User: The target is a GreA/GreB family elongation factor from Bacteroidota, a family that helps stalled RNA polymerase restart. The chain may be only one domain of it.
Target sequence: MNNTLNPVILGKDDFKLLKQFAQTFPDNNSSETMSLAYELNRAVVVEDNELPAGSIRLNSYVKVRETTTNKEMAFSIVMPKDADIAKQRISILTPMGAALIGLCKGETVEWKMPAGIRRFKILDVWYDQEQKNS
The binder is a 79-residue minibinder.
Starting binder sequence: SLAELLKALEQAPTRLAIYRSFRRIIRYLIENGESDSTIFIAYAQFQEYDREMAGLEESEEEKEIKKEIEELFEKWLDN

Structure prediction before any mutation:
Amino acid sequence: MNNTLNPVILGKDDFKLLKQFAQTFPDNNSSETMSLAYELNRAVVVEDNELPAGSIRLNSYVKVRETTTNKEMAFSIVMPKDADIAKQRISILTPMGAALIGLCKGETVEWKMPAGIRRFKILDVWYDQEQKNS
Amino acid sequence: SLAELLKALEQAPTRLAIYRSFRRIIRYLIENGESDSTIFIAYAQFQEYDREMAGLEESEEEKEIKKEIEELFEKWLDN
Repeated sequence: MNNTLNPVILGKDDFKLLKQFAQTFPDNNSSETMSLAYELNRAVVVEDNELPAGSIRLNSYVKVRETTTNKEMAFSIVMPKDADIAKQRISILTPMGAALIGLCKGETVEWKMPAGIRRFKILDVWYDQEQKNS
Repeated sequence: SLAELLKALEQAPTRLAIYRSFRRIIRYLIENGESDSTIFIAYAQFQEYDREMAGLEESEEEKEIKKEIEELFEKWLDN
């Protein structure tokens, strides 16, 4: 079931923050496919302690592999104001950032590029708990 | 340097200047063997910007820059 529609599973805190953000810019020239608003409308919202292992959350550090060439990339998925090319932070509003949020380690996402569809496998997901005493 | 190129992007006053800055950044990153992650992220940020501009009339130079960026990234990705 997951690989047919790439179901989006979000924790309540992330969903609330991202929904409020998306309402501020609901038609900000983003593509209707892979848009943050579209992904949020289809998300399954759960308690944070019910998130699947390896779930991609806001501020997760994610490693992916392009399956044809085996190129690997790693980056954090962040709010647009925190995006930083030099620090390997992509905005949640990029096509890849929006497509990855709420997916899990082991899943594959397709990215439609001008030359064709590219497939990226999620190899690893890292998340620092914001409730840590550090 | 990458820092100078990123500053120029931030300060770019027009859509054309933004497209020119993205081309310079992506070309620089690929030519200098910067990390695959940084190249990917630069391209992803370009795509977000370009999608936000969808539906606006583009000059011939803007169209050519987009084509060049796509060719640079595809060549890098396949390499």
Where on the target does it sit?

Reply: It covers a mostly greasy face built from strands and nearby loops. The target's F75, I85, I90, M96, W111, M113 and F120 supply the hydrophobic surface, while its E66, K71, E72 and R118 add charge around it. The binder's third helix, roughly positions 36 to 51, does most of the work: F40 and I41 lie against the hydrophobic residues, and R51 reaches the loop at S31 and T33. The fourth helix adds F73, E74, W76, L77 and D78, and the first helix adds L6. All of this is modelled: the structures, and every statement here about stronger or weaker binding, are computed predictions, not measurements.

User: Start with D to E at position 36, at the beginning of the third helix. Does it help or hurt?

Reply: Neither, by prediction, so the parent sequence stays as it is. D36 rests against the target's M73. E36 instead forms a salt bridge with the target's K71, and its side chain hydrogen-bonds to the backbone of E72. Meanwhile the binder's E74 loses its salt bridge with the target's R118 and gains a hydrogen bond to the backbone of A115. The new charge pairing may simply be offset by the one lost.

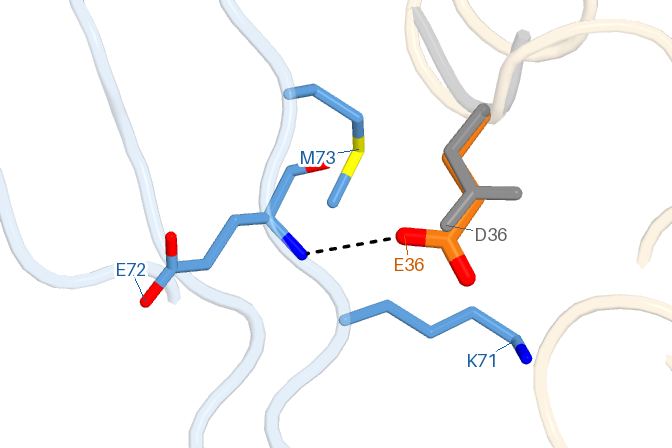
D to E at position 36, with the old side chain in gray, the new one in orange, and the target's K71, E72 and M73 in blue. Each close-up shows one of several predicted models, with close polar atoms joined by dashes; the description keeps to bonds found in a majority of the models.

User: Comment on whether L to R at position 2, near the start of the first helix, favours or disfavours binding to the target.

Reply: It is predicted to do neither, and the parent sequence is kept. L2 only grazes the target's A86, and R2 has no lasting contact at all. The binder's Q47, far along the chain, also loses a hydrogen bond to the target's W111. A residue this marginal probably has little binding to give or take away.

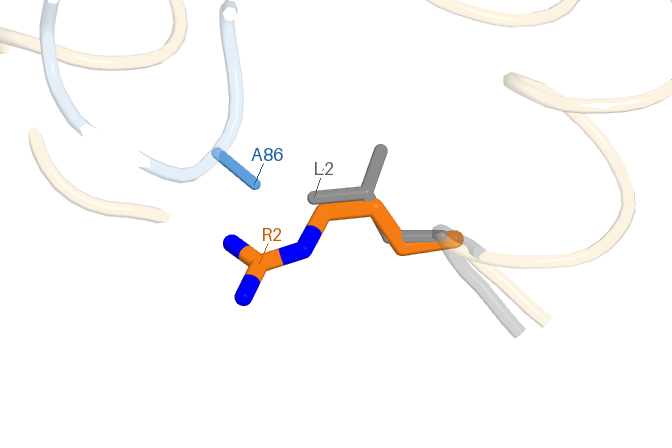
L to R at position 2, shown near the target's A86.

User: Could S to L at position 37 together with L to K at position 77 boost the avidity of the binder for the target?

Reply: No, the pair is predicted to weaken binding, and by a large margin, so the parent sequence stands. S37 hydrogen-bonds through its side chain to the backbone of the target's A74 and touches Q88. L77 lies against the target's E66, M113 and R118, and its own backbone hydrogen-bonds to T69. With both changes, the model no longer places the binder reliably, so there are no new contacts to read. One plausible factor is that K77 puts a positive charge near the target's K71 and R118, but the two changes can't be separated.

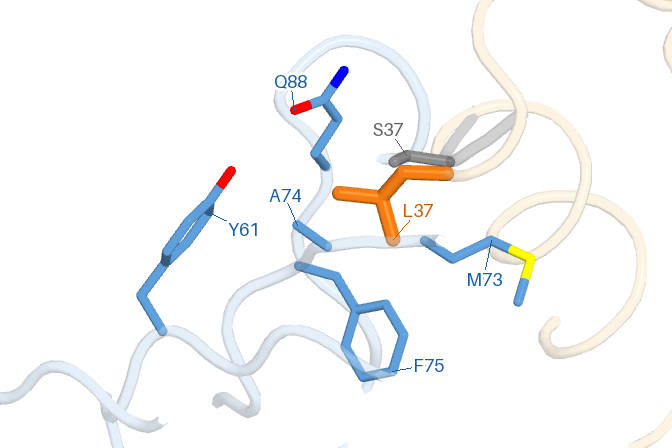
S to L at position 37, laid onto the earlier design's pose, with the target's Y61, M73, A74, F75 and Q88.

User: Does the binder bind the target better with A to T at position 44 and E to Q at position 52, both on the third helix?

Reply: No, about the same is the prediction, and neither change is carried forward. A44 touches the target's T94; T44 keeps that and adds I90. Position 52 has no steady partner on the target as either glutamate or glutamine. Threonine is only slightly larger than alanine, which may be why the extra contact counts for so little.

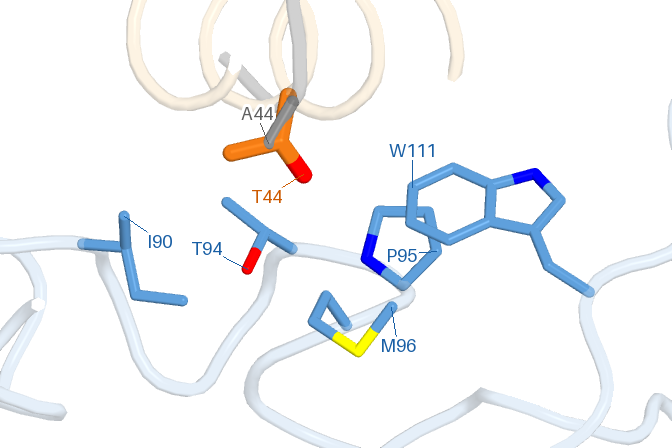
A to T at position 44, with the target's I90, T94, P95, M96 and W111.

User: Which direction does binding move with L to A at position 6 and R to D at position 51?

Reply: Downward, according to the prediction, so the parent sequence remains. L6, on the first helix, sits against the target's I85, and A6 reaches nothing steadily. R51, near the end of the third helix, touches the target's S31 and P95, and its side chain hydrogen-bonds to the backbone of T33. D51 merely brushes N29 and P95. Both replacements are shorter and give up contact, which likely explains the predicted drop, though not how it divides between them.

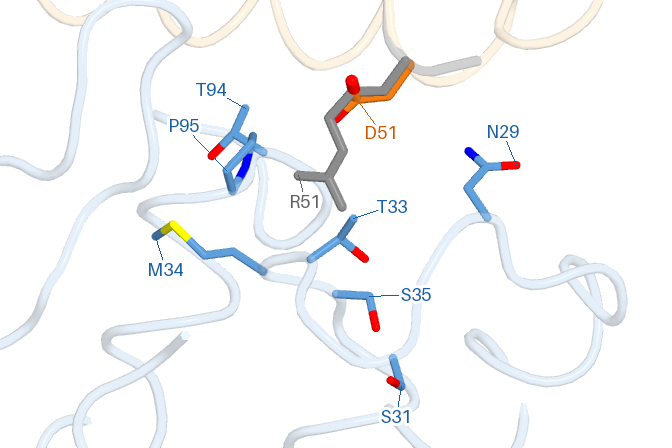
R to D at position 51, with the target's N29, S31, T33, M34, S35, T94 and P95.

User: Consider D to S at position 36 with L to M at position 77. Does it raise, lower, or preserve binding to the target?

Reply: It is predicted to raise it, and both changes join the parent sequence. S36 has only glancing contact with the target's K71, E72 and M73, where D36 leaned on M73. M77 keeps E66 and R118 and picks up K71, but gives up M113 and the backbone hydrogen bond to T69. Methionine's long, flexible side chain may suit this mixed patch of grease and charge. Still, the changes came together, so neither can claim the gain.

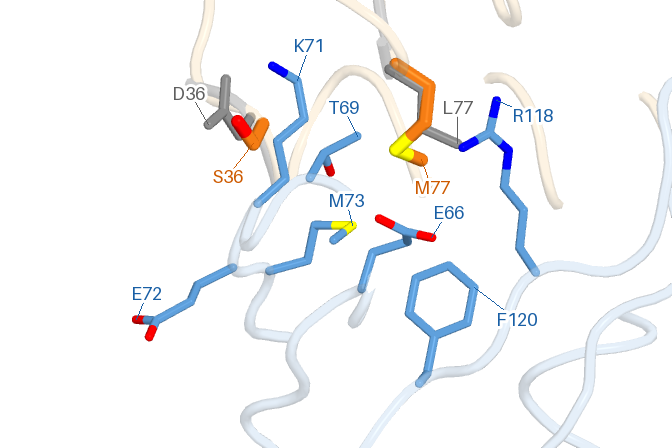
L to M at position 77 and D to S at position 36, with the target's E66, T69, K71, E72, M73, R118 and F120.

User: On that new parent, does Q to Y at position 45 with D to Y at position 78 help or hurt?

Reply: It hurts, the model predicts, and the parent sequence is unchanged. Y45 adds the target's A83 and T94 to the I85 contact that Q45 has, and its side chain hydrogen-bonds to the backbone of D84 and R89. Y78 hydrogen-bonds to the target's E66 and R118 and touches T68 and T69, but D78's salt bridge with R118 is gone. The binder's F73 also loses W111, and M77 loses R118. The lost charge pairing may outweigh the new contacts.

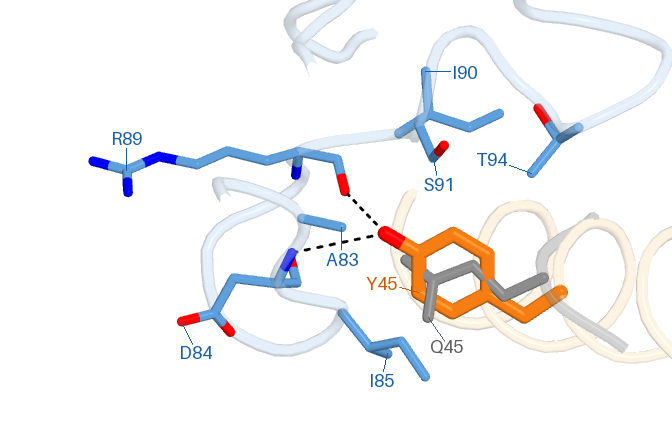
Q to Y at position 45, with the target's A83, D84, I85, R89, I90, S91 and T94.

User: Comment on whether A to M at position 42 with Y to V at position 43 favours or disfavours binding to the target.

Reply: It is predicted to disfavour binding, so the parent sequence holds. M42 touches the target's I85, just as A42 does. Y43 lies against the target's W111 and M113, while V43 has no steady contact. The binder's A44 and Q45 also lose their hold on I90 and I85. Losing a broad aromatic ring beside W111 is a likely cause, but the larger residue at 42 could contribute.

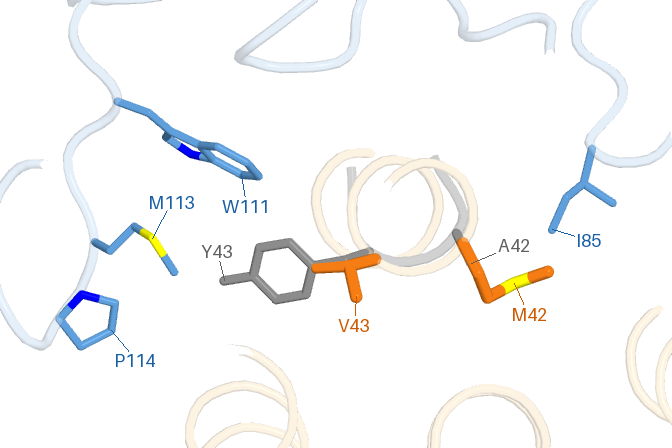
Y to V at position 43 and A to M at position 42, with the target's I85, W111, M113 and P114.

User: Could T to I at position 38 and F to Y at position 73 boost the avidity of the binder for the target?

Reply: No, binding is predicted to stay level, and the parent sequence does too. T38 sits against the target's I85; I38 only skims I85 and A86. On the fourth helix, F73 touches the target's W111 and M113, while Y73 keeps only M113. The binder's S36 gains contact with M73. These are small exchanges, and tyrosine preserves the aromatic ring at 73, which fits a flat result.

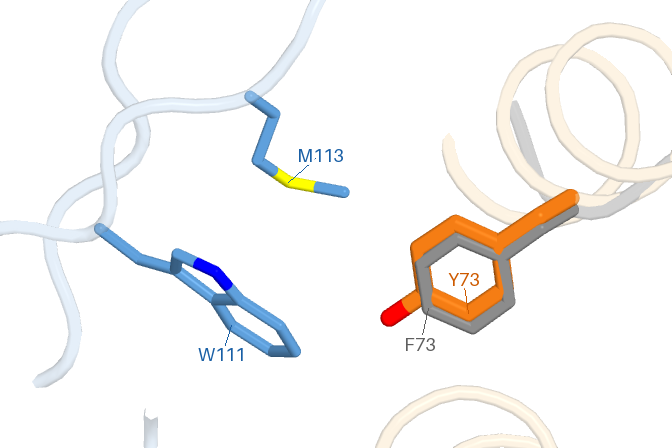
F to Y at position 73, with the target's W111 and M113.

User: Does the binder bind the target better with Q to Y at position 45 on its own?

Reply: No, about the same, by prediction, and Q45 stays in the parent sequence. Y45 again reaches the target's A83, I85 and T94, now with S91, and its side chain hydrogen-bonds to the backbone of R89 and S91. The added contacts don't show why there is no gain. The comparison is useful, though: since Y45 alone is neutral, the loss seen when it came with Y78 probably depends on the change at 78.

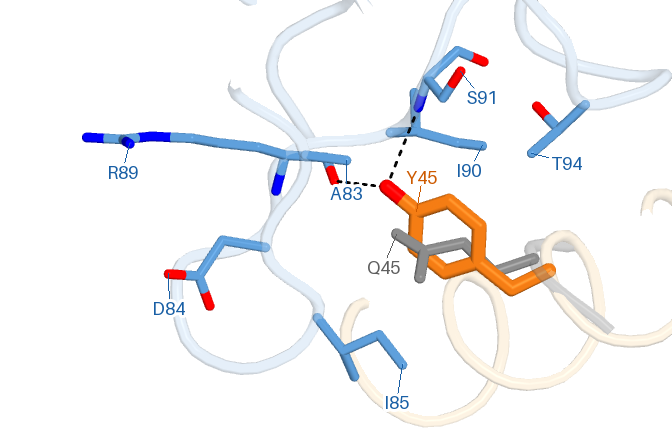
Q to Y at position 45 as a single change, with the target's A83, D84, I85, R89, I90, S91 and T94.

User: Which direction does binding move with I to F at position 41, mid-helix, and E to K at position 70?

Reply: Downward, and far, in the prediction; the parent sequence is kept. I41 nestles among the target's F75, I85, Q88 and I90. F41 keeps I85 and I90 but trades F75 and Q88 for D84 and R89. K70 has only a faint contact with P114, where E70 had a firmer one. The bulky ring may fit poorly in the space isoleucine fills, although the change at 70 came along with it.

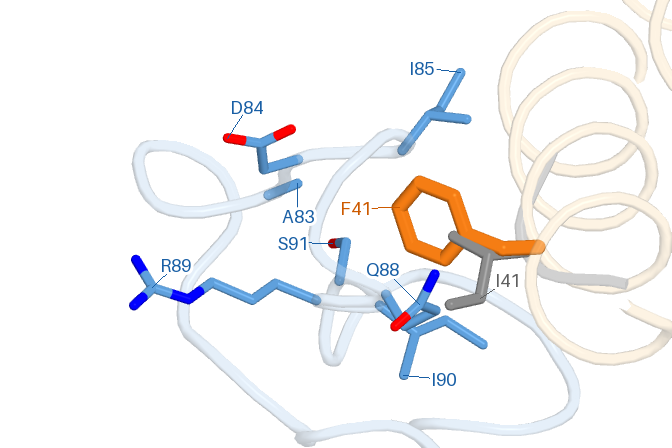
I to F at position 41, with the target's A83, D84, I85, Q88, R89, I90 and S91.

User: Consider I to V at position 41. Does it raise, lower, or preserve binding to the target?

Reply: It raises it, by prediction, and V41 enters the parent sequence. V41 touches the same four target residues as I41: F75, I85, Q88 and I90. Around it, the binder's T38 gains a hydrogen bond to Q88, Q45's side chain gains one to the backbone of S91, and M77 reaches F120. In exchange, S37 loses Q88 and A44 loses I90. The slightly smaller side chain may let its neighbours settle better.

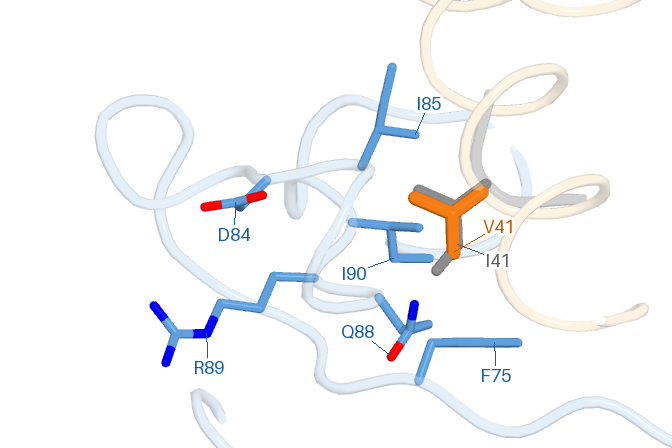
I to V at position 41, with the target's F75, D84, I85, Q88, R89 and I90.

User: Does A to Y at position 42, right beside it, help or hurt?

Reply: It hurts badly in the prediction, and A42 remains in the parent sequence. Both A42 and Y42 touch the target's I85, and the only other listed difference is that Q45 loses its hydrogen bond to the backbone of S91. Those contacts don't account for so large a fall. Crowding by the much bigger side chain is a reasonable guess, no more.

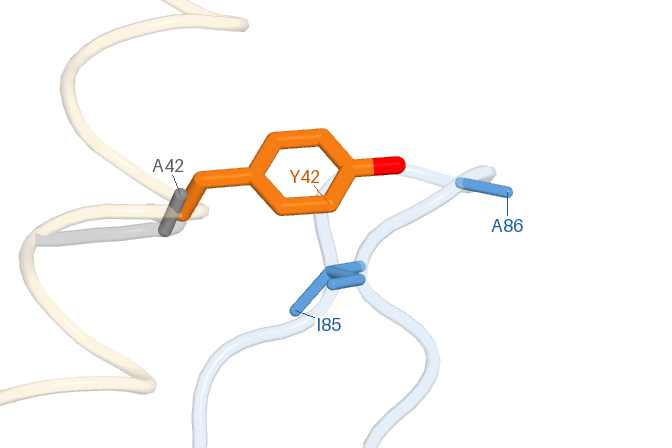
A to Y at position 42, with the target's I85 and A86.

User: Comment on whether F to W at position 40 with D to E at position 78 favours or disfavours binding to the target.

Reply: It disfavours binding, the model predicts, so the parent sequence is retained. The direct contacts survive: W40 touches the target's M73, F75, M96, W111 and F120 as F40 does, and E78 keeps the salt bridge with R118. The losses lie elsewhere. Q45 and E48 drop their hydrogen bonds to S91, and M77 leaves F120, while R51 gains a salt bridge with E32. The larger side chains may push the helices slightly out of place, but which one matters is unknown.

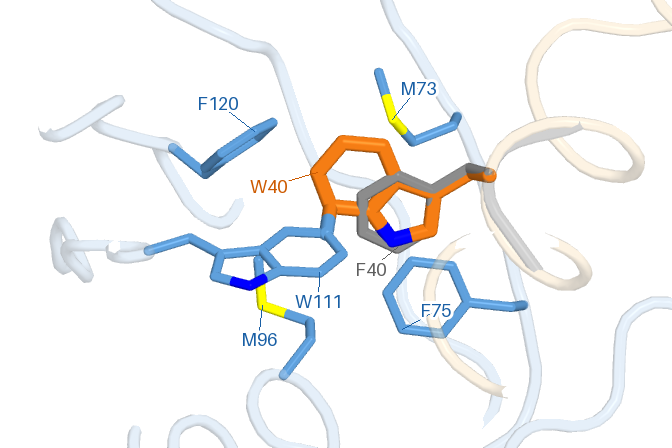
F to W at position 40, with the target's M73, F75, M96, W111 and F120.

User: Could A to Q at position 44 with E to Q at position 48 boost the avidity of the binder for the target?

Reply: Yes, it is predicted to boost binding, and both changes enter the parent sequence. A44 touches only the target's T94. Q44 also reaches I90, M96 and W111, and its side chain hydrogen-bonds to the backbone of M96. Q48 keeps what E48 had: a hydrogen bond to S91 and contact with L93 and T94. Q47 loses its hydrogen bond to W111. Glutamine's longer, polar side chain at 44 is the likelier source of the gain, though the pair was not split.

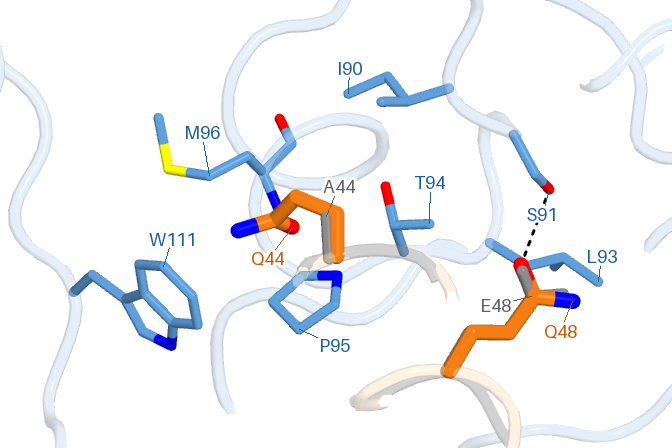
A to Q at position 44 and E to Q at position 48, with the target's I90, S91, L93, T94, P95, M96 and W111.

User: Does the binder bind the target better with E to F at position 52 and E to K at position 70?

Reply: No, about the same, the prediction says, and the parent sequence is not altered. E52 only skims the target's F25 and L93; F52 offers a hydrogen bond from its own backbone to N28. Position 70 barely meets P114 either way. E74 gains M113, while Y43 loses M113 and M77 loses K71. Both positions seem too peripheral to matter much. That also makes F41 the likelier culprit in the earlier pair with K70.

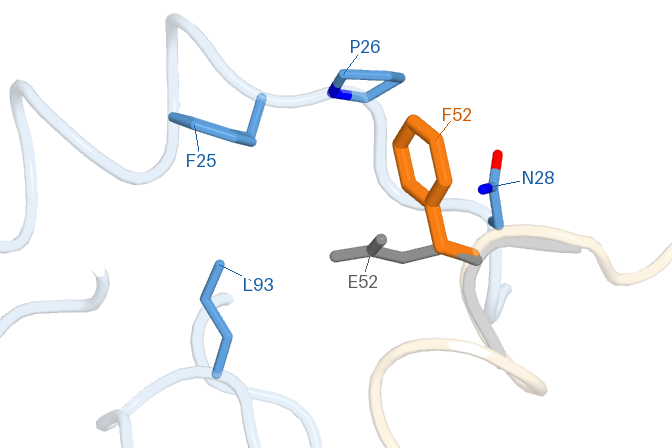
E to F at position 52, with the target's F25, P26, N28 and L93.

User: Which design is the overall best, and how does it compare with the start?

Reply: It is the parent sequence as it now stands, with S36, V41, Q44, Q48 and M77. It is predicted to bind far better than the starting design, though whether it binds at all is untested.
Final binder sequence: SLAELLKALEQAPTRLAIYRSFRRIIRYLIENGESSSTIFVAYQQFQQYDREMAGLEESEEEKEIKKEIEELFEKWMDN

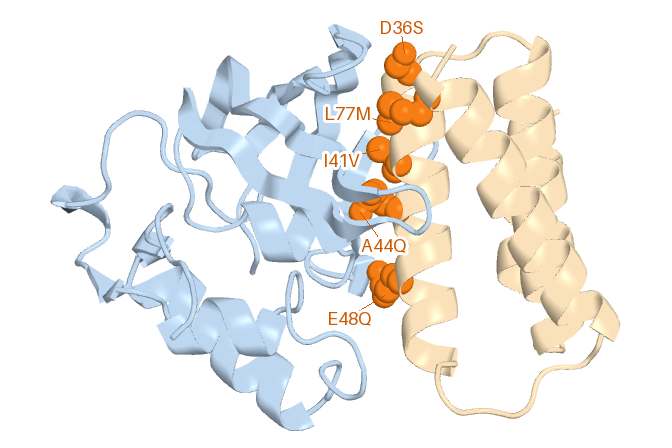
The whole final complex, with the target in pale blue, the binder in pale orange, and the side chains that differ from the start as orange spheres.

User: So what does this target want from a binder?

Reply: The predictions favor a third helix that is closely fitted to the greasy face. Position 41 wants a compact aliphatic residue, valine over isoleucine; phenylalanine there came with a steep predicted loss, alongside K70. Position 42 should stay small, since tyrosine alone is predicted to be very costly. Keep phenylalanine at 40 and an aromatic at 43, near the target's W111, though the evidence for each comes from paired changes. Position 44 appears to reward a longer polar side chain such as glutamine, while threonine added little.

At the edges, the predictions favor matching charge and reach. Keep aspartate at 78 facing the target's R118, methionine at 77, and probably leucine at 6 and arginine at 51, which were only changed together. Avoid lysine at 77 combined with leucine at 37. Position 45 accepts glutamine or tyrosine, and positions 2 and 52 offer little to gain. Above all, more contacts don't guarantee a better prediction: fit matters as much as reach.